# Designing a minibinder against a DUF4625 domain-containing protein

The binder covers a surface with two parts: a hydrophobic N-terminal helix, and a patch of β-strands bordered by polar and charged loop residues. This surface belongs to a DUF4625 domain-containing protein from Bacteroidota.

Target sequence: MKNIVWLLVMVIGTLSSCSKMNDTQKPYLNDGDLYYAGAPYNVVVISKVNSVDIQFKKTADPNILKYVIYWNNRANSQDVTPSEDAIEKVTIPNLAKGNYSFELIAVDKSGNKSKVVYAAGIVN

The starting binder has 68 residues in three helices, and its placement on the target is uncertain.

Starting sequence: SPSEELRENIRELLEMALDALEEEGDIEKAIEIIQMVLQIIERNGDPEVEYIKEPLEEILEMLKEEAQ

Backbone model:
């Protein structure tokens, strides 16, 4: 419905309005809070029976050691070793039917962590 | 900052819900995504995103009526 779409667009817009501290000079500096590994992006969660497939794109950062995917309030995790492919594909098996939120991070060889990337999916 | 990252990720999820509505016509997919966003907001308890909870709940109810 058109009203629903407009309301949703307005909500999305309010989330973007707090970007005034977001400038292109965001320092890639040696102070502890500014060290982010290259975060995964374009995360897609594909629903399956008792599992999901998660696909994501990697940055061109050659220093990434692994990705970690968390679910169930971080009670569960699965490590992903990067392949040479630009798109990583991983299956999270043995999931009960239901709604899941996933948290993805990249960890580089120096132990730096990316920002958390949130994704949502449904297990059939 | 963690708050900015949370806001950015929630925005991306809501854009996926918007695409489901506009590009795919898939109301059920949009409902599912919005439900998960509400869970993320509740689990994080971050005031920088808390304010969208009520509008999203209203949108969710409207979508559920459309899906019937």
């Amino acid at each position: 419905m058109k009203n629903i779409v407009w309301l949703l667009v307005m909500v999305i817009g309010t989330l973007s309005s707090c970007s005034k501290m977001n400038d292109t000079q965001k320092p890639y500096l040696n102070d502890g809070d500014l060290y982010y590994a290259g975060a995964p992006y374009n995360v897609v969660v594909i629903s399956k029976v008792n599992s999901v497939d998660i696909q994501f794109k990697k940055t061109a950062d050659p220093n990434i050691l692994k990705y970690v995917i968390y679910w169930n309030n971080r009670a569960n995790s699965q490590d992903v070793t990067p392949s040479e492919d630009a798109i990583e594909k991983v299956t999270i098996p043995n999931l009960a039917k239901g709604n899941y939120s996933f948290e993805l991070i990249a960890v580089d060889k120096s132990g730096n962590k990316s920002k958390v990337v949130y994704a949502a999916g449904i297990v059939n | 900052s963690p708050s900015e990252e949370l806001r950015e990720n929630i925005r991306e999820l809501l854009e996926m819900a918007l695409d489901a509505l506009e590009e795919e016509g898939d109301i059920e997919k949009a409902i599912e995504i919005i439900q998960m966003v509400l869970q993320i907001i509740e689990r994080n308890g971050d005031p920088e995103v808390e304010y969208i909870k009520e509008p999203l709940e209203e949108i969710l109810e409207m979508l559920k009526e459309e899906a019937q």

Each mutant is built from, and compared with, the best design so far, called the template. All structures and outcomes here are computational predictions, untested by experiment.

## 1. p.Glu5Met

Problem: Binder Glu5, in helix 1, has no reliably assigned partners. What does trading its charge for methionine do?

Solution: Predicted affinity stays about the same. The binder still has no dependable placement, so contacts offer no explanation. The starting design remains the template.

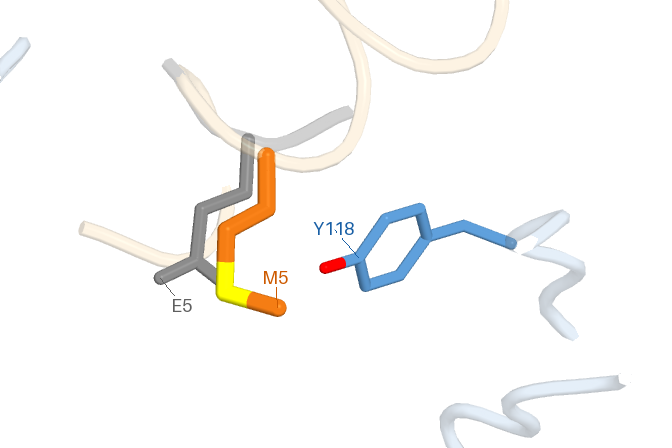
Superimposed view of p.Glu5Met near target Tyr118, with the old side chain gray, the new one orange and the target blue. Only one of the repeated predictions is pictured each time, with dashes for its possible hydrogen bonds; the text follows the consensus of the predictions, so the two can differ.

## 2. p.Leu6Met

Problem: The partners of binder Leu6, in helix 1, are equally uncertain. Does methionine, an unbranched hydrophobic residue, make a difference?

Solution: The mutant comes out about level in the prediction and is not kept. Its position on the target remains unresolved.

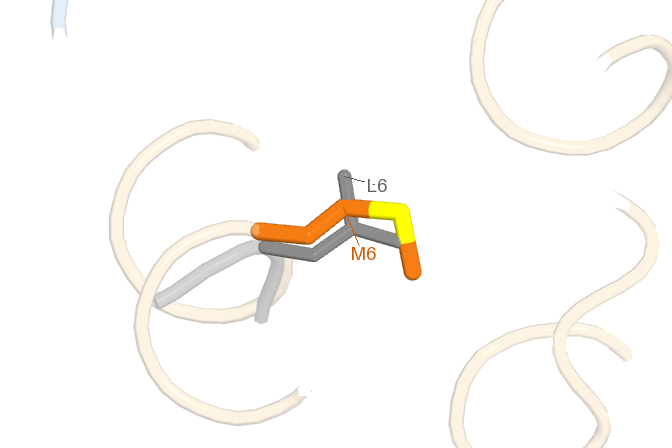
Superimposed view of p.Leu6Met, with no target residue near enough to draw.

## 3. p.Lys29Arg/p.Glu48Ala

Problem: Binder Lys29, in helix 2, becomes arginine, and Glu48, in a loop, becomes alanine. Neither has established contacts. How does the pair fare?

Solution: It gives a predicted gain and becomes the template. The binder now takes a defined position, yet neither new residue touches the target consistently. An indirect effect on charge or loop shape is possible, but neither substitution can be credited alone.

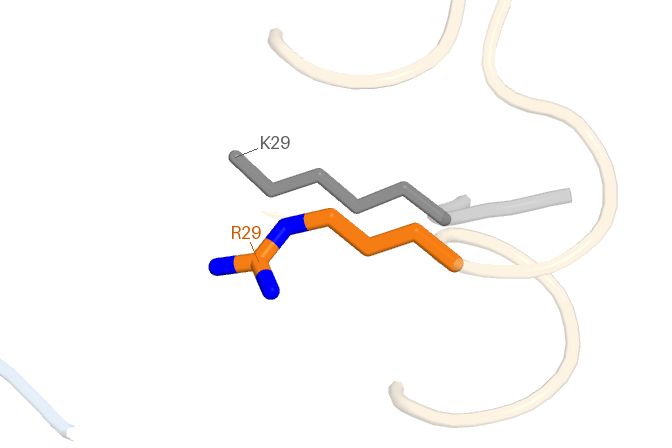
The p.Lys29Arg site, with no target residue close enough to show.

## 4. p.Asn9Gln/p.Ile59Trp

Problem: Binder Asn9, in helix 1, rests against target Tyr118, while binder Ile59, in helix 3, meets target Leu7 and Leu8. What follows from enlarging both?

Solution: The mutant is predicted to bind more weakly, and the template stands. The placement becomes uncertain again. Tryptophan may be too bulky against the target helix, or glutamine may fit the strands poorly; the pair cannot separate these possibilities.

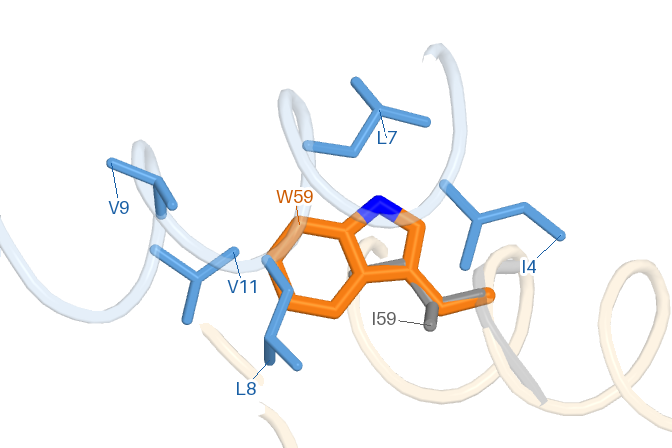
Superimposed view of p.Ile59Trp with target Ile4, Leu7, Leu8, Val9 and Val11.

## 5. p.Asn44Glu

Problem: Binder Asn44, in helix 2, only grazes target Tyr118. What does a longer, negatively charged side chain do here?

Solution: Predicted affinity increases greatly, and Glu44 joins the template. It forms a hydrogen bond with target Tyr118, plausibly helped by its longer reach.

Elsewhere, binder Leu6 leaves target Tyr118, and binder Arg7 and Arg43 lose hydrogen bonds to the target's Leu15 backbone and Asn73, respectively. The contacts therefore explain the size of the gain only in part.

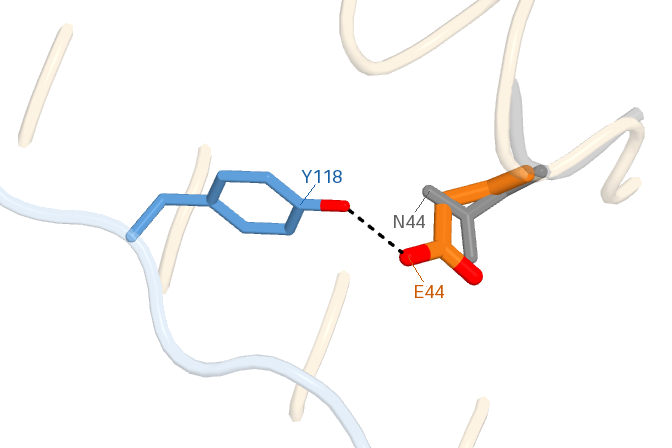
Superimposed view of p.Asn44Glu beside target Tyr118.

## 6. p.Asn9Leu

Problem: Binder Asn9 lies against target Tyr118 and hydrogen-bonds to its backbone. How does leucine, similar in size but nonpolar, compare?

Solution: It comes out behind in the prediction, so Asn9 stays. Leu9 contacts target Tyr118 and Ala120, but the hydrogen bond is gone and the binder shifts.

Binder Glu5 gains a salt bridge to target Lys115, binder Leu6 meets target Tyr118, and binder Leu13 moves from target Ala119 to Ala120. Binder Arg29 and Glu32 lose target Ile122 and Asn99, respectively. Hydrophobic contact apparently cannot replace a polar interaction with this strand.

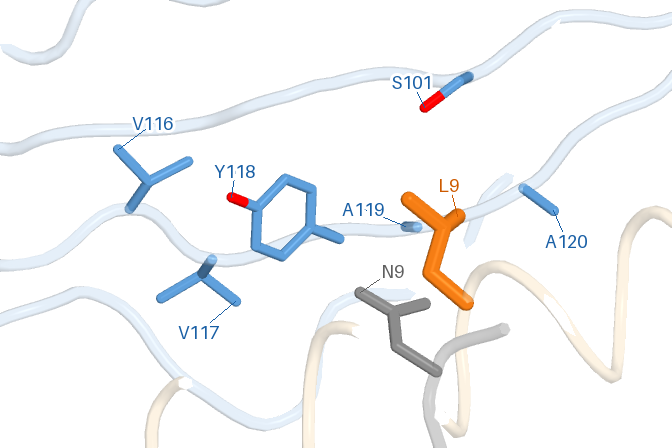
The p.Asn9Leu site with target Ser101 and Val116 through Ala120.

## 7. p.Tyr51Lys

Problem: Binder Tyr51, in helix 3, leans on target Thr14 and hydrogen-bonds to its side chain and backbone. What happens with lysine instead?

Solution: Predicted binding is essentially unchanged, and the template keeps Tyr51. Lys51 merely brushes target Cys18, and binder Arg7 also loses its hydrogen bond to the target Thr14 backbone. These bonds seem to contribute little, perhaps because water can satisfy the same groups.

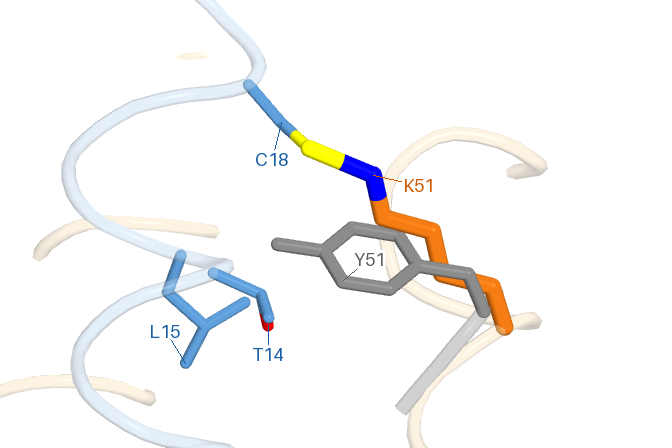
The p.Tyr51Lys site with target Thr14, Leu15 and Cys18.

## 8. p.Asn9His

Problem: Binder Asn9 still touches target Tyr118 and bonds to its backbone. What does histidine's polar ring do in its place?

Solution: The result is a large predicted gain, and His9 is carried forward. It hydrogen-bonds to target Ser101 and nestles against Ser101, Tyr118, Ala119 and Ala120. The ring probably suits this site because it combines broad packing with the hydrogen bonding that leucine lacks.

Binder Glu5 and Leu6 engage target Lys115 and Tyr118, but they also do so with Leu9, so these contacts alone are an unlikely explanation. Binder Arg7 regains the target Leu15 backbone, while binder Ile10, Leu13 and Arg29 lose packing against target Leu15, Ala119 and Ile122, respectively.

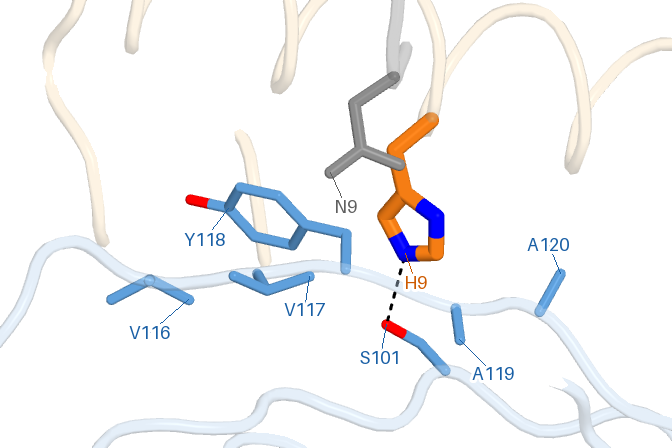
The p.Asn9His site with target Ser101 and Val116 through Ala120.

## 9. p.Ile10Gly/p.Glu44Asp

Problem: Binder Ile10, in helix 1, skims target Leu15. Binder Glu44 now forms a salt bridge with target Arg74, near the like charge of target Glu103. What does shortening both side chains do?

Solution: Predicted affinity decreases, and the template is retained. Asp44 keeps the same charged neighbours, Gly10 still skims target Leu15, and binder Leu13 gains contact with target Ala120. These contacts do not explain the loss. Glycine and aspartate both favor helices less than the residues they replace, so either could destabilize the binder.

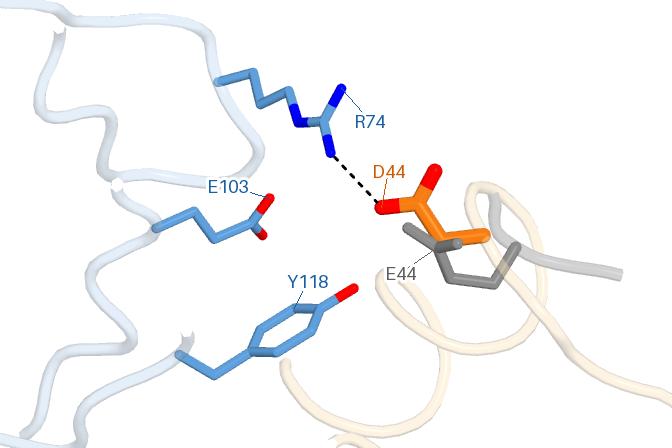
The p.Glu44Asp site with target Arg74, Glu103 and Tyr118.

## 10. p.Glu4Leu

Problem: Binder Glu4, early in helix 1, has no lasting contact with the target. Does a hydrophobic side chain change matters?

Solution: The prediction hardly moves, and Glu4 stays. Leu4 finds no regular partner either, which suggests that this position lies outside the working interface.

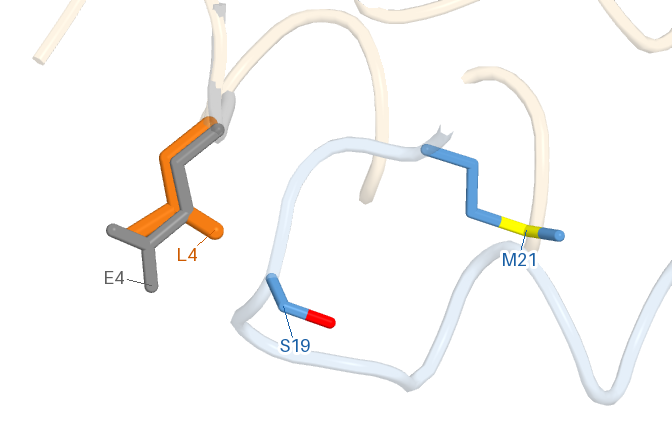
The p.Glu4Leu site with target Ser19 and Met21.

## 11. p.His9Asn/p.Glu32Gln

Problem: Binder His9 bonds to target Ser101 and covers Tyr118 through Ala120. Binder Glu32, in helix 2, has no consistent partner. What if both become amides?

Solution: The mutant comes out far behind in the prediction and is dropped. Asn9 returns to target Tyr118 and its backbone, and Gln32 touches and hydrogen-bonds to target Asn99.

Binder Leu13, Arg29 and Ile40 gain packing on the strands, while binder Glu5, Leu6 and Glu12 lose their respective interactions with target Lys115, Tyr118 and Ala120. Removing histidine is the likely main cause, since mutant 8 isolates the reverse substitution, although Gln32 may contribute.

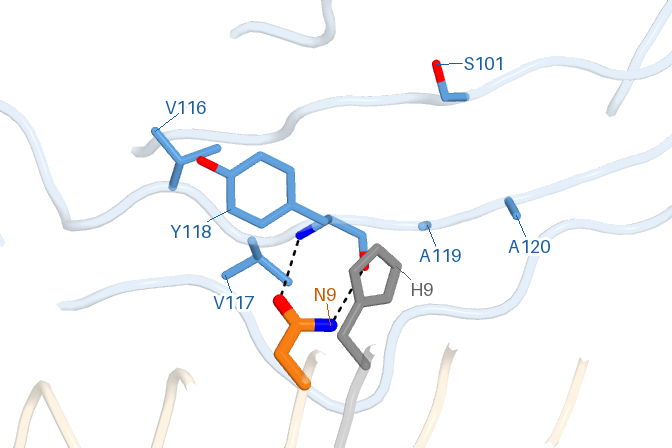
The p.His9Asn site with target Ser101 and Val116 through Ala120.

## 12. p.Tyr51Phe

Problem: Binder Tyr51 both touches and hydrogen-bonds to target Thr14. What is the effect of removing only its hydroxyl?

Solution: The mutant is predicted to bind about as tightly as the template, which stays. Phe51 still rests on target Thr14, without hydrogen bonds. As with lysine, those bonds appear dispensable.

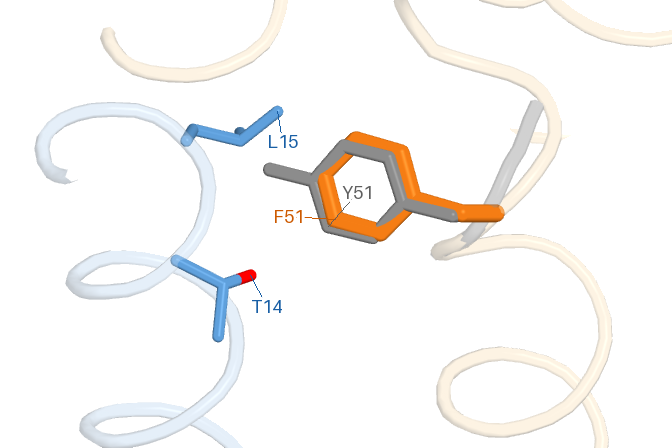
The p.Tyr51Phe site with target Thr14 and Leu15.

## 13. p.Glu12Arg/p.Ile27Val

Problem: Binder Glu12, in helix 1, contacts target Ala120, and binder Ile27, in helix 2, contacts target Met1. What comes of reversing the first residue's charge and trimming the second?

Solution: There is no clear predicted gain or loss, and neither substitution is kept. Arg12 still lies against target Ala120, while Val27 scarcely reaches target Met1. Contact with alanine probably depends little on charge, though opposing effects could cancel.

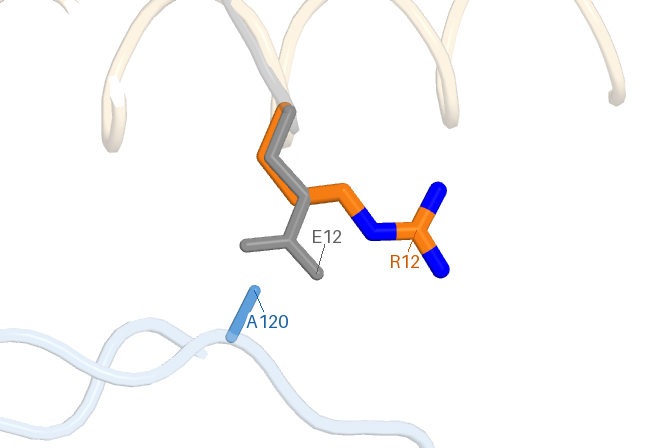
The p.Glu12Arg site beside target Ala120.

## 14. p.Gln39Arg

Problem: Binder Gln39, in helix 2, sits against Asn73 in a target loop. How does the longer, positive arginine fare?

Solution: Predicted affinity holds roughly steady, leaving the template as it is. Arg39 makes only glancing contact with target Asn73, so close packing here seems to matter little.

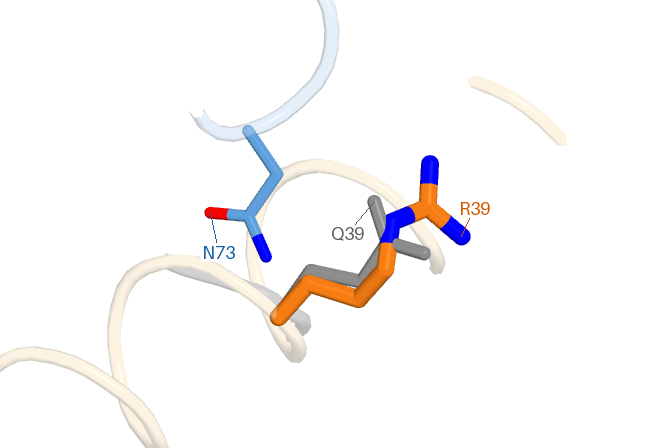
The p.Gln39Arg site beside target Asn73.

## 15. p.Glu5Ala

Problem: Binder Glu5 now lies against target Lys115 and forms a salt bridge with it. What does cutting it back to alanine do?

Solution: The two designs come out about even in the prediction, and Glu5 remains. Ala5 touches target Tyr118, and binder Pro2 meets target Lys115. Either the salt bridge is worth little, or the new packing makes up for it.

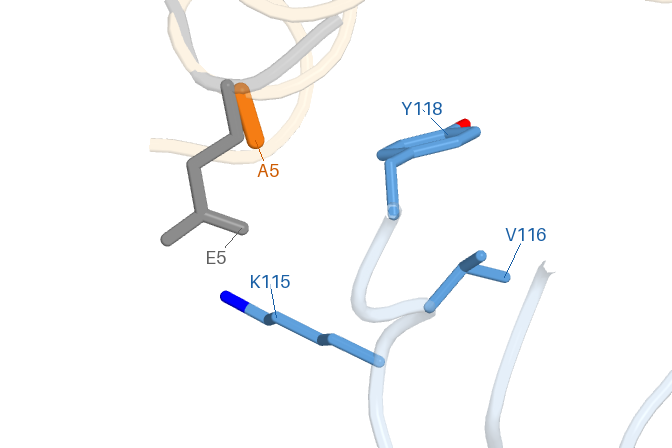
The p.Glu5Ala site with target Lys115, Val116 and Tyr118.

## 16. p.Leu21Ile

Problem: Binder Leu21, in helix 1, lightly touches target Met1, Ile4 and Leu8. Does moving its branch point matter?

Solution: Predicted binding is much the same, so Leu21 is retained. Ile21 brushes target Met1, Val5 and Leu8, and binder Ile10 settles against target Leu15. This loose edge of the interface appears to accept either shape.

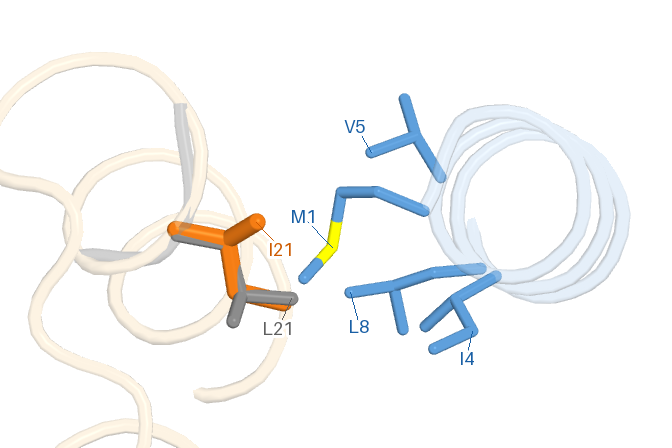
The p.Leu21Ile site with target Met1, Ile4, Val5 and Leu8.

## 17. p.Glu12Arg/p.Met36Ile

Problem: Binder Glu12 contacts target Ala120, and binder Met36, in helix 2, lies across target Tyr100 and Ser101. What happens when they become arginine and isoleucine?

Solution: Predicted affinity shows no clear change, and the template stands. Arg12 only grazes target Ala120, and Ile36 moves to target Asn99. Binder Arg29 also touches that asparagine and binder Glu32 hydrogen-bonds to it, while binder His9 loses its packing against target Ser101. The gains and losses may offset each other.

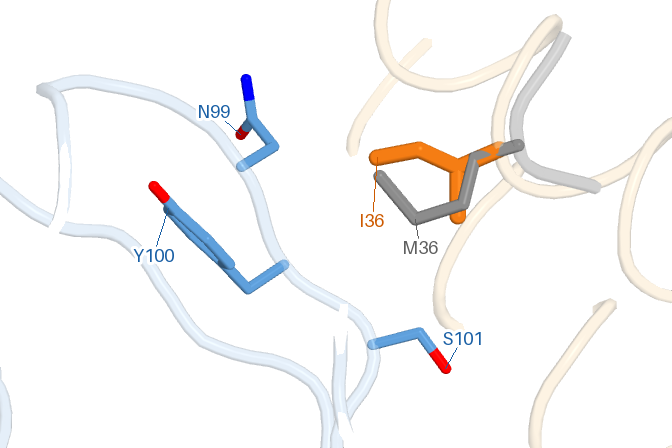
The p.Met36Ile site with target Asn99, Tyr100 and Ser101.

## What this target wants from a binder

The best design is mutant 8, which carries p.Asn9His/p.Lys29Arg/p.Asn44Glu/p.Glu48Ala and is predicted to bind far more tightly than the start, with a confidently modelled interface.

Final sequence: SPSEELREHIRELLEMALDALEEEGDIERAIEIIQMVLQIIEREGDPAVEYIKEPLEEILEMLKEEAQ

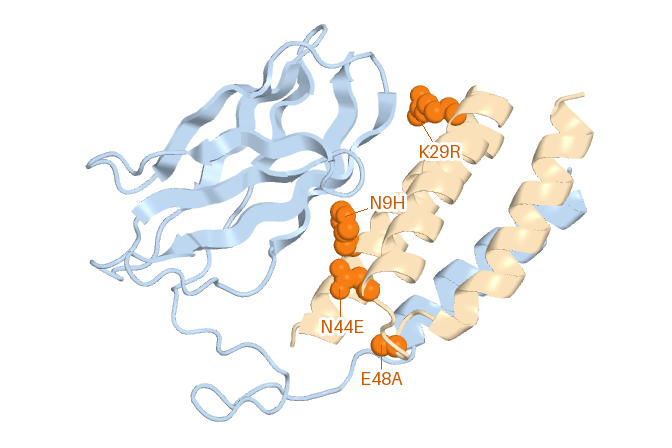
The whole final complex, with the target pale blue, the binder pale orange and side chains that differ from the start as orange spheres.

The predictions most clearly favor histidine at binder position 9, where a polar ring can bond to target Ser101 and cover Tyr118 through Ala120, and glutamate at position 44, which pairs with target Arg74 in the final model. Beside it, binder Arg43 pairs with target Glu103. Binder Arg29 and Ala48 are favored together, for reasons the contacts leave open.

Along the target helix, the model places hydrophobic binder residues Leu14, Leu18, Ile52, Leu56, Ile59, Met62 and Leu63 against the nonpolar side chains from target Ile4 to Leu15, though none is tested alone. Binder positions 4, 5, 12, 21, 27, 36, 39 and 51 tolerate the substitutions tried, even some that remove hydrogen bonds or a salt bridge.

The predictions disfavor leucine or a return to asparagine at binder position 9, along with the pairs p.Asn9Gln/p.Ile59Trp and p.Ile10Gly/p.Glu44Asp. Those pairs suggest, without isolating a cause, avoiding extra bulk at packed positions and residues that weaken the binder's helices.